The target was a helix-turn-helix protein from Bacilli, possibly a single domain of it.

Target sequence: MLRIKELLEEKNISIYQLSKLTGLYDSTLNNIVNNSEANPTFNKICKIADALEVSLDELRGDKHDPH

Starting antibody Fv, numbered sequentially along each chain: VH: QVQLQHSGGGLEQPGGSLRISCAASGFTFSNYLMSWVRQAPGKGLQWVSTIFVGIGTTHYADSVRGRFTVSRDTSKNMVYLQMNSLRVEDTALYYCVKDEDGSFFWGQGTLVTVSS VL: DIQMTQSPATLSVSPGETVTLSCRASQSINKYVAWYRHKAGQAPMILVSGASTRASGAPARFSGSGYGTEFTLTITSLQSEDFAVYYCLQDGVFPDTFGQGTKVEVK

Structure prediction before any mutation:
């Protein structure tokens, strides 16, 4: 449900750069970005939103939800 | 070809200010991190500062926070390090570094000397 | 801050020998280690990134390994240009931190 992969591509930000911006491990971010069954905590989601300079609504992708 | 061209080094007094610069070419500037790394005479390498060129976020080593400011001009492909309240300990060869996912590409460095 | 501790501080060896340099992190940094060769008068040269990925342009005699807190750089068949100072770098967490360096010198 989260649009993090799309936002990384739009902003041209690598997992490496996001890891450095958020302080979250590469493995944690890869799981959140690539695993559809990932269940990240609210704090992790907020760190990602802040790092990408987007709102939580933009992370949810209400306008881009495929289903 | 990736090139990092340094300028602005020199001699300054303690408490003085100096700006050093790095001109980047041969890559899409806004896609990368740019860092400053320094080496004092007879010492090892020390990370100084990083800027996320695209989004403008900055980070600093504790030893320079509040005295140094890293910035960029994306229209000129320039990275700057403004060094204020200089100390003798800041004497070093300063490298501009392109950080490509943990692989540093290093410029040749510019010497900053702080002495009375 | 994450401290990177390199050992040995100095290594005296002959050309053609195989050596292993060590780097220990004060806490887990997964694979976020790079290795650099620094010859006097030159900019540092990337050898290995991500603990074990040889950099493009780095000679095949260099290999890295490790995960977590313990990392090594192995140099097989030392060449004349390999007598230099080697640094490990953790680049996974700000502040980025270098080890103190290992000097490899001719015996």
């Amino acid at each position: 449900m989260l649009r993090i992969k799309e936002l990384l591509e739009e902003k041209n930000i690598s997992i490496y750069q996001l890891s450095k911006l958020t302080g979250l491990y590469d493995s944690t971010l890869n799981n959140i970005v690539n695993n559809s069954e990932a269940n990240p905590t609210f704090n992790k989601i907020c760190k990602i939103a802040d790092a990408l300079e987007v709102s939580l609504d933009e992370l949810r992708g209400d306008k881009h939800d495929p289903h | 070809q990736v090139q990092l061209q340094h300028s602005g080094g020199g001699l300054e007094q303690p408490g003085g200010s100096l700006r050093i610069s790095c001109a980047a070419s041969g890559f899409t500037f806004s896609n990368y991190l740019m860092s400053w790394v320094r080496q004092a005479p007879g010492k090892g390498l020390q990370w100084v500062s990083t800027i996320f060129v695209g989004i403008g976020t900055t980070h600093y080593a504790d030893s320079v926070r509040g005295r140094f400011t890293v910035s960029r001009d994306t229209s000129k492909n320039m990275v700057y390090l403004q060094m204020n309240s200089l100390r003798v300990e800041d004497t070093a060869l300063y490298y501009c570094v392109k950080d490509e996912d943990g692989s540093f590409f290093w410029g040749q460095g510019t010497l900053v000397t702080v002495s009375s | 801050d994450i401290q990177m501790t390199q050992s040995p501080a100095t290594l005296s060896v002959s050309p053609g020998e195989t050596v292993t340099l060590s780097c220990r992190a004060s806490q887990s940094i997964n694979k976020y280690v790079a290795w650099y060769r620094h010859k006097a008068g030159q900019a540092p040269m990337i050898l290995v990134s991500g603990a074990s990925t040889r950099a493009s342009g780095a000679p095949a005699r260099f290999s890295g390994s490790g995960y977590g807190t313990e990392f090594t750089l192995t140099i097989t068949s030392l060449q004349s240009e390999d007598f230099a100072v080697y640094y490990c770098l953790q680049d996974g967490v700000f502040p980025d931190t270098f080890g103190q360096g290992t000097k490899v010198e001719v015996k």

All structures and effects described here were computed from predicted interfaces, not measured.

Predicted binding by the heavy-chain p.Phe52Leu variant resembled that of the starting design, which remained the lead. In CDR-H2, the phenylalanine had rested on target Gln17 and Leu21, whereas the smaller leucine met Ile13. Hydrogen bonds were both gained and lost elsewhere, so the changes may have cancelled out.

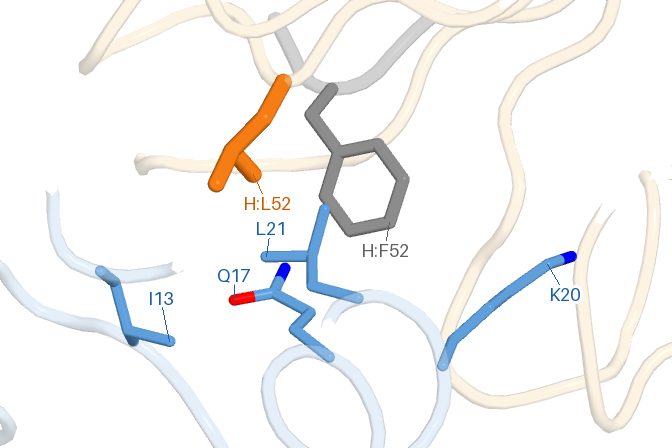
Heavy-chain p.Phe52Leu near target Ile13, Gln17, Lys20 and Leu21, with the old side chain gray, the new one orange and target residues blue. Only one of the repeated predictions is pictured each time, with dashes for its possible hydrogen bonds; the text follows the consensus of the predictions, so the two can differ.

Light-chain p.Phe94Leu raised predicted binding, and this variant became the current lead. Both side chains lay against target Lys20 from CDR-L3. The new contacts arose in the heavy chain, where Leu33 reached target Leu21, Ile55 met Lys11, and Thr57 hydrogen-bonded to the Ala51 backbone. Removing the ring perhaps let the partners settle together differently.

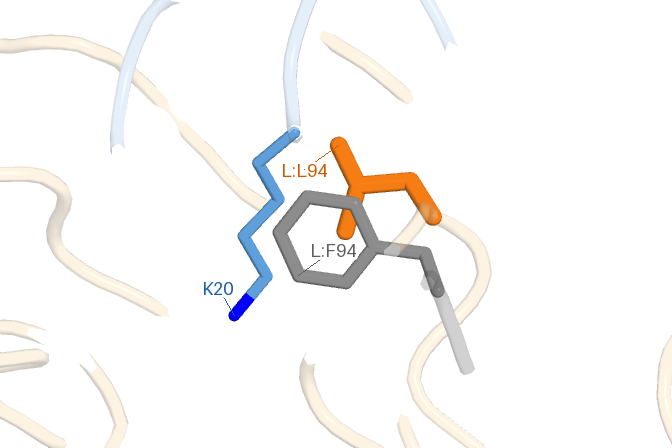
Light-chain p.Phe94Leu beside target Lys20.

In the presence of heavy-chain p.Tyr32Ser + p.Phe52Ile, modelled binding appeared unaffected, and neither mutation was kept. Position 32, in CDR-H1, only grazed target Gln17 with either residue. Isoleucine at 52 traded target Ile13 and Gln17 for Leu21, again suggesting that this position could use different parts of one largely nonpolar patch.

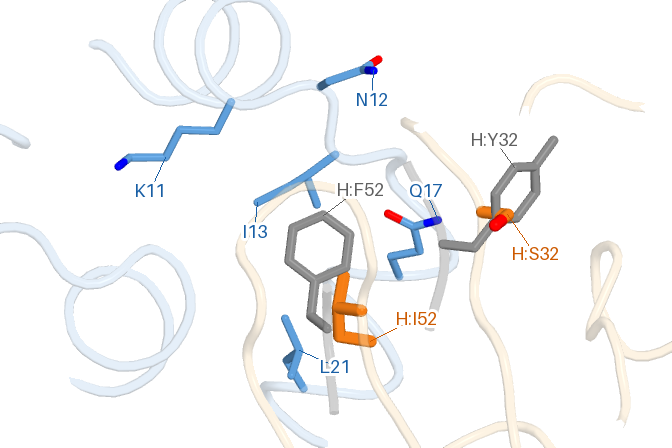
Heavy-chain p.Tyr32Ser + p.Phe52Ile with target Lys11, Asn12, Ile13, Gln17 and Leu21.

The heavy-chain p.Leu33Phe variant was predicted to associate about as readily as the current lead. The larger CDR-H1 side chain covered the same target residues, Gln17, Lys20 and Leu21, so its extra bulk found no new partner. Leucine stayed.

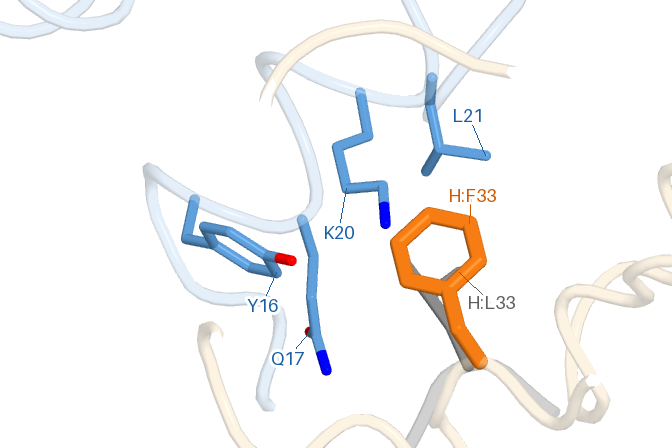
Heavy-chain p.Leu33Phe among target Tyr16, Gln17, Lys20 and Leu21.

After light-chain p.Leu94Gly, computed affinity was about the same, and the lead stood. Glycine gave up the packing on target Lys20 but formed a backbone-to-backbone hydrogen bond with target Gly23, which may have compensated.

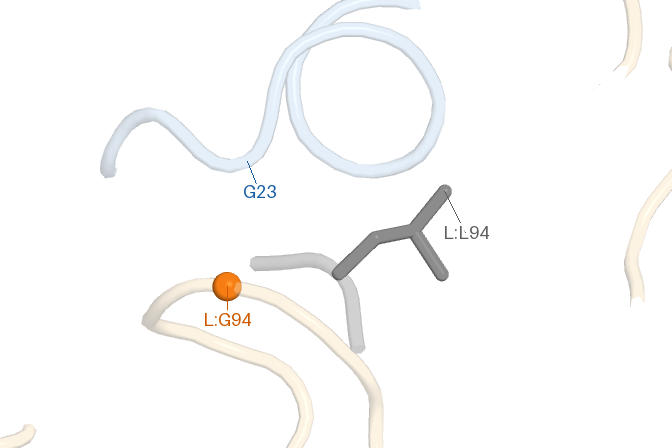
Light-chain p.Leu94Gly near target Gly23, with the old binder laid onto the new pose.

Predicted binding by the heavy-chain p.Tyr32Ser + light-chain p.Asp96Tyr variant surpassed that of the current lead, and both mutations were carried forward. Heavy-chain Ser32 again only brushed target Gln17. In CDR-L3, Asp96 had formed a salt bridge with target Lys20, while tyrosine packed against that lysine and hydrogen-bonded to target Tyr16. Lysine's long hydrocarbon stem can support an aromatic ring, which may explain why the charge pair was dispensable. Heavy-chain contacts also shifted, however, and neither mutation was tested alone.

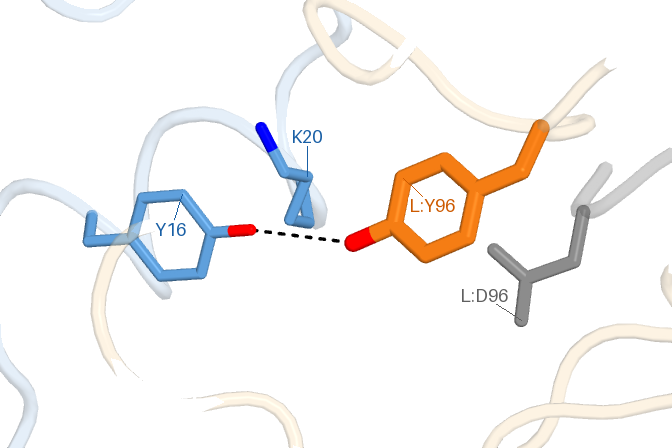
Light-chain p.Asp96Tyr with target Tyr16 and Lys20.

Light-chain p.Ile29Leu lowered predicted binding and was discarded. This CDR-L1 isoleucine had scarcely reached target Tyr25, and leucine made no stable contact. Nearby, light-chain Tyr32 lost a hydrogen bond to target Ser27, and light-chain Val93 left target Gly23. Isoleucine therefore probably mattered by positioning its neighbours.

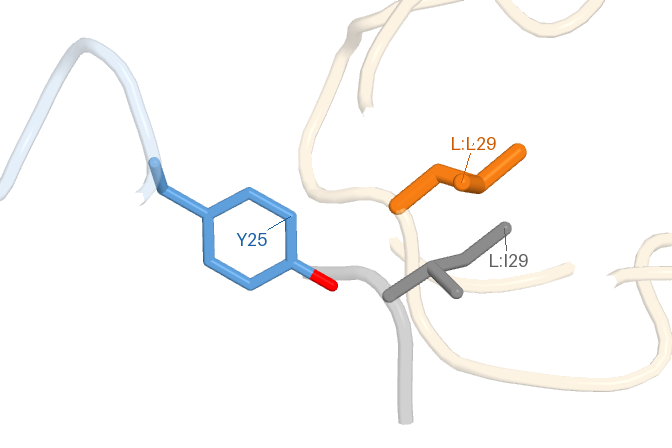
Light-chain p.Ile29Leu near target Tyr25.

With heavy-chain p.Gly102Asp, modelled binding appeared unchanged, so glycine was retained. Its backbone hydrogen bond from CDR-H3 to target Tyr16 disappeared, and aspartate found no lasting partner. Adjacent heavy-chain Asp101 came to lie against Tyr16, possibly offsetting the loss.

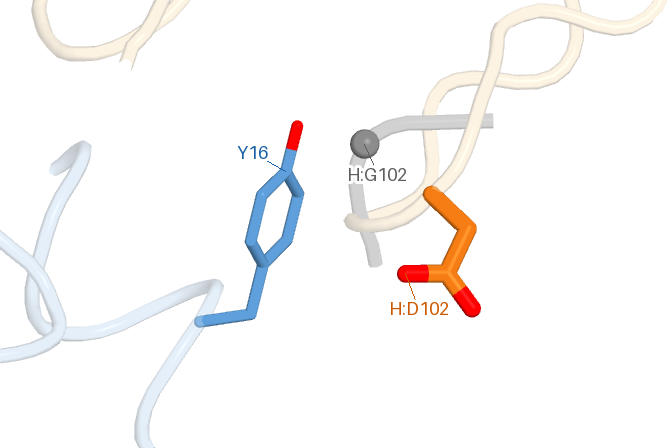
Heavy-chain p.Gly102Asp near target Tyr16.

The heavy-chain p.Gly54Ser variant was predicted to associate more readily than the current lead and replaced it. Glycine had made no consistent contact from CDR-H2. Serine packed on target Asn12 and hydrogen-bonded to the backbone of Lys11 and Asn12, where a helix gives way to a loop. Helix ends often expose backbone groups, and a small hydroxyl side chain seemed well suited to reach them.

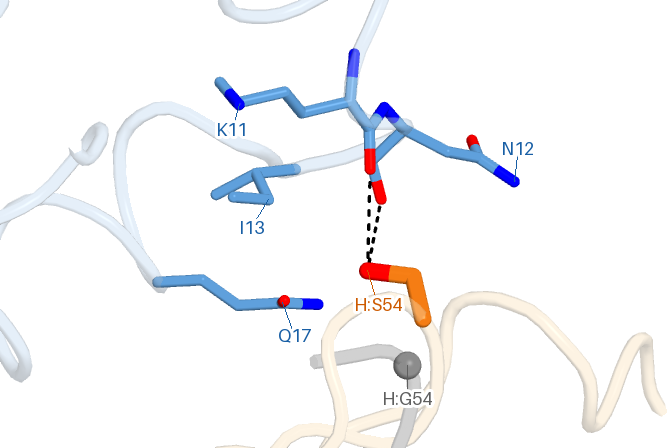
Heavy-chain p.Gly54Ser with target Lys11, Asn12, Ile13 and Gln17.

After heavy-chain p.Asp101Trp, computed affinity was far lower, and the mutation was rejected. The CDR-H3 aspartate had only skimmed target Tyr16, yet with tryptophan no reliable binding pose emerged. A large ring might have crowded the target or reshaped the loop, but there were no trustworthy contacts to show which.

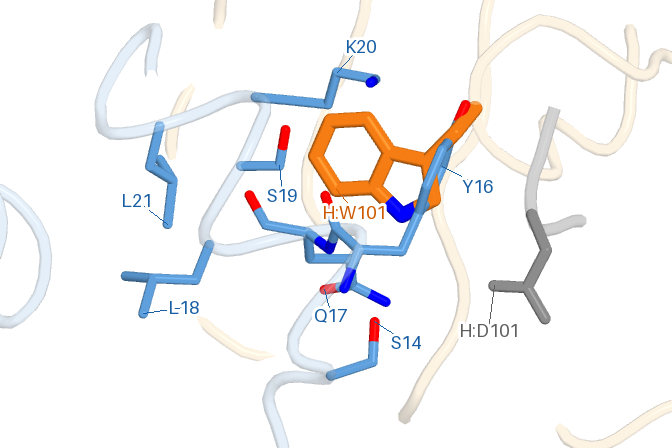
Heavy-chain p.Asp101Trp laid onto the earlier design's pose, with target Ser14 and Tyr16 through Leu21.

Predicted binding by the heavy-chain p.Ile55Ala + p.Asp101Leu variant trailed far behind that of the current lead, which stood. Again the complex could not be placed with confidence. Alanine shortened a CDR-H2 side chain that had covered target Ile13 and Leu21, while leucine replaced the charge near target Tyr16. Either change, or both, could have been responsible.

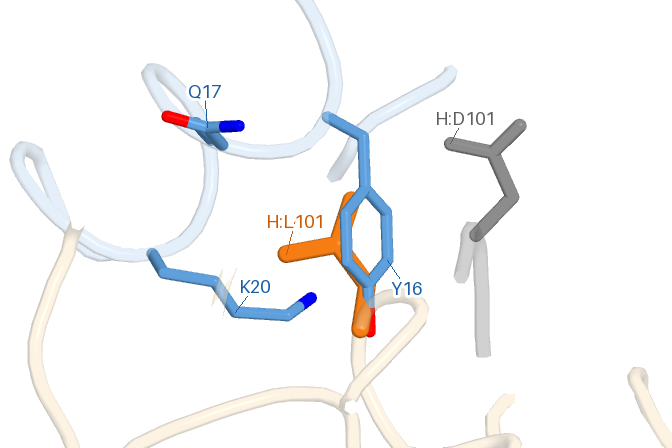
Heavy-chain p.Asp101Leu laid onto the earlier design's pose, with target Tyr16, Gln17 and Lys20.

Together, heavy-chain p.Ser54His + p.Asp101Val lowered predicted binding and were dropped. Histidine kept serine's contacts with target Lys11 and Asn12, and valine packed on target Tyr16, so a pose was possible without Asp101. In the heavy chain, however, Asn31 lost its packing on target Asn12, Leu33 left Gln17, and Gly102 lost its bond to Tyr16. This variant could not separate the two mutations' effects.

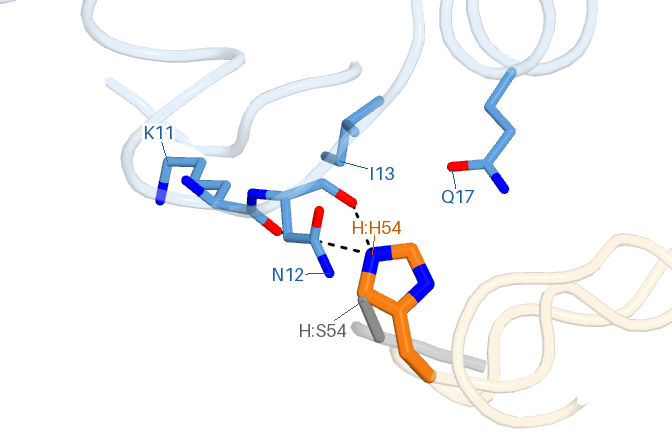
Heavy-chain p.Ser54His with target Lys11, Asn12, Ile13 and Gln17.

In the presence of light-chain p.Val93Ile, modelled binding appeared unaffected. Both branched residues sat in CDR-L3 against target Gly23 and Tyr25, and the extra carbon reached nothing new. Valine remained.

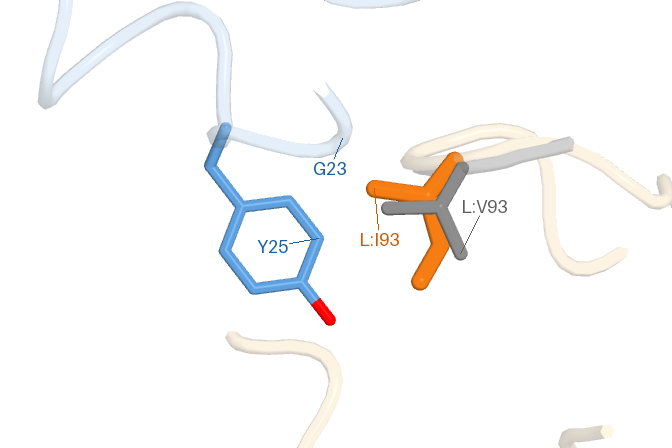
Light-chain p.Val93Ile against target Gly23 and Tyr25.

The heavy-chain p.Asn31Gly + light-chain p.Asn30Ser variant was predicted to associate as readily as the current lead and was not adopted. In CDR-H1, glycine lost the packing on target Asn12 but preserved the backbone hydrogen bond to Gln17, which needs no side chain. In CDR-L1, serine touched target Tyr25 as asparagine had.

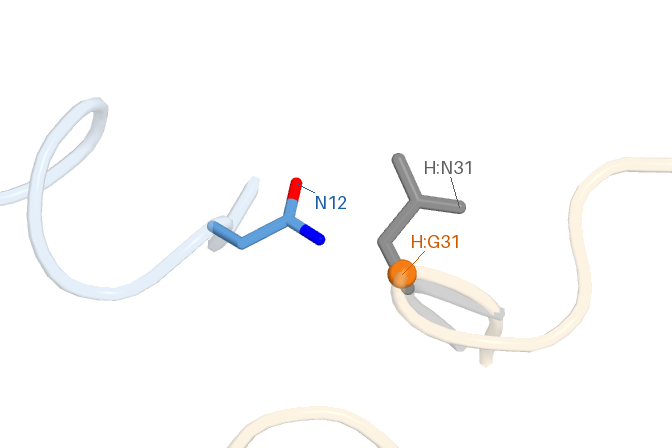
Heavy-chain p.Asn31Gly near target Asn12.

After light-chain p.Asn30Tyr, computed affinity was essentially the same, and asparagine stayed. Tyrosine also rested on target Tyr25, but bringing two aromatic rings together offered no evident advantage.

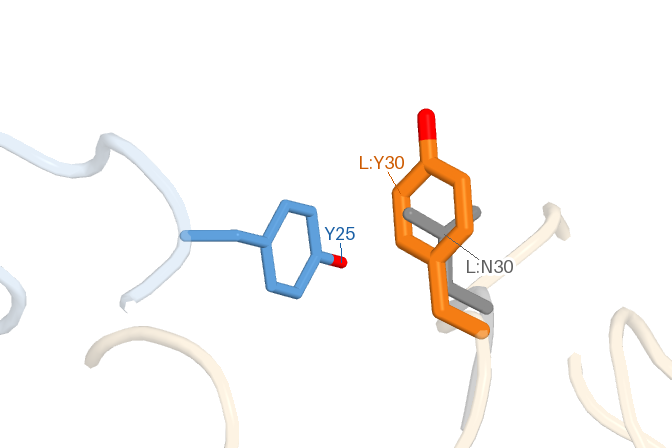
Light-chain p.Asn30Tyr beside target Tyr25.

Predicted binding by the heavy-chain p.Ser54His variant trailed that of the current lead, so serine was kept. Histidine again preserved the contacts with target Lys11 and Asn12, yet heavy-chain Asn31, Leu33 and Ile55 lost their packing on target Asn12, Gln17 and Ile13, respectively. The bulkier ring probably displaced these neighbours. This mutation could thus account for the earlier decline alongside p.Asp101Val, leaving valine's own effect unresolved.

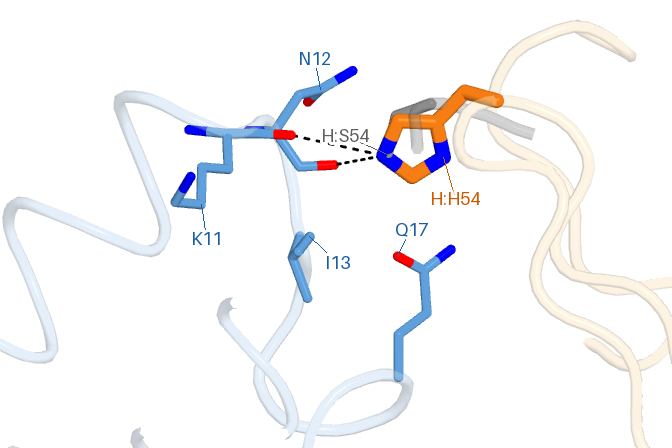
Heavy-chain p.Ser54His alone, with target Lys11, Asn12, Ile13 and Gln17.

Heavy-chain p.Asn31Asp kept predicted binding steady and was not carried forward. The similarly shaped aspartate retained both the packing on target Asn12 and the backbone bond to Gln17, and its charge gained no partner.

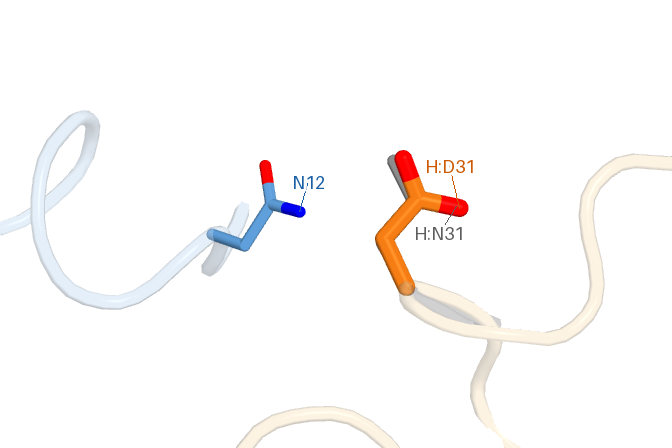
Heavy-chain p.Asn31Asp beside target Asn12.

With heavy-chain p.Asn31Ser + p.Asp101Trp, modelled binding appeared greatly diminished, and the lead was unchanged. No dependable pose remained in which to trace the former contacts with target Asn12, Tyr16 and Gln17. Tryptophan was the likely cause, since it had done the same alone, while position 31 had tolerated other substitutions.

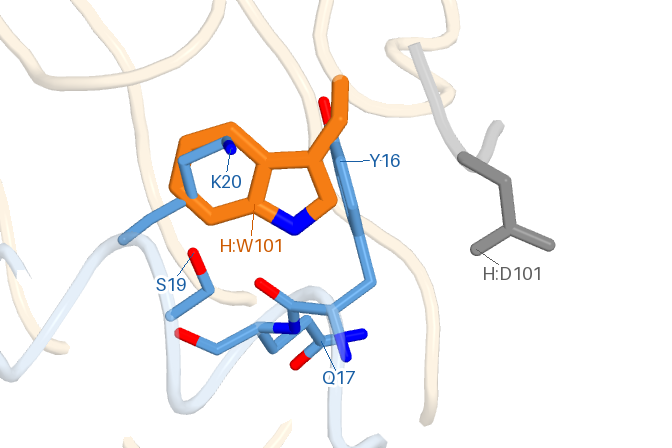
Heavy-chain p.Asp101Trp laid onto the earlier design's pose, with target Tyr16, Gln17, Ser19 and Lys20.

The best design overall carried heavy-chain p.Tyr32Ser + p.Gly54Ser and light-chain p.Phe94Leu + p.Asp96Tyr. It had a confidently modelled interface and was predicted to bind far better than the starting antibody.

Final sequence: VH: QVQLQHSGGGLEQPGGSLRISCAASGFTFSNSLMSWVRQAPGKGLQWVSTIFVSIGTTHYADSVRGRFTVSRDTSKNMVYLQMNSLRVEDTALYYCVKDEDGSFFWGQGTLVTVSS VL: DIQMTQSPATLSVSPGETVTLSCRASQSINKYVAWYRHKAGQAPMILVSGASTRASGAPARFSGSGYGTEFTLTITSLQSEDFAVYYCLQDGVLPYTFGQGTKVEVK

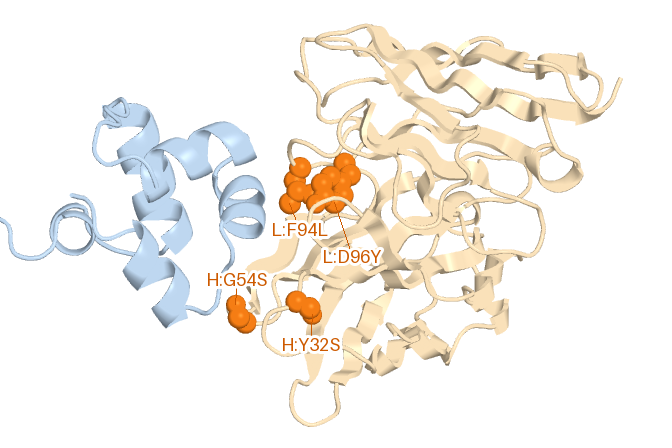
The whole final complex, with the target pale blue, the binder pale orange and side chains that differ from the start as orange spheres.

The predictions favored a binder that covered the target helix bearing Tyr16, Gln17, Lys20 and Leu21 and held the loops on either side. Target Tyr16 took hydrogen bonds from heavy-chain Asp99, the heavy-chain Gly102 backbone and light-chain Tyr96. Target Lys20 was served by packing from light-chain Leu94 and Tyr96 and by backbone bonds from light-chain Asp91 and Gly92, without needing a salt bridge. Hydrophobic side chains at heavy-chain 33, 52 and 55 covered the surface around target Ile13, Gln17 and Leu21.

On one flank, the predictions favored a small hydrogen-bonding serine at heavy-chain 54, facing the backbone of target Lys11 and Asn12. On the other, light-chain Tyr32 and Val93 supplied aromatic and branched surfaces against target Tyr25, with Tyr32 also bonding to Ser27. Heavy-chain 31 and light-chain 30 tolerated varied side chains, and extra bulk at heavy-chain 33 or light-chain 93 brought no gain. The changes to avoid were histidine at heavy-chain 54, leucine at light-chain 29, and especially tryptophan at heavy-chain 101 or the heavy-chain p.Ile55Ala + p.Asp101Leu pair. Heavy-chain Asp101 and light-chain Ile29 appeared worth preserving even though they hardly touched the target.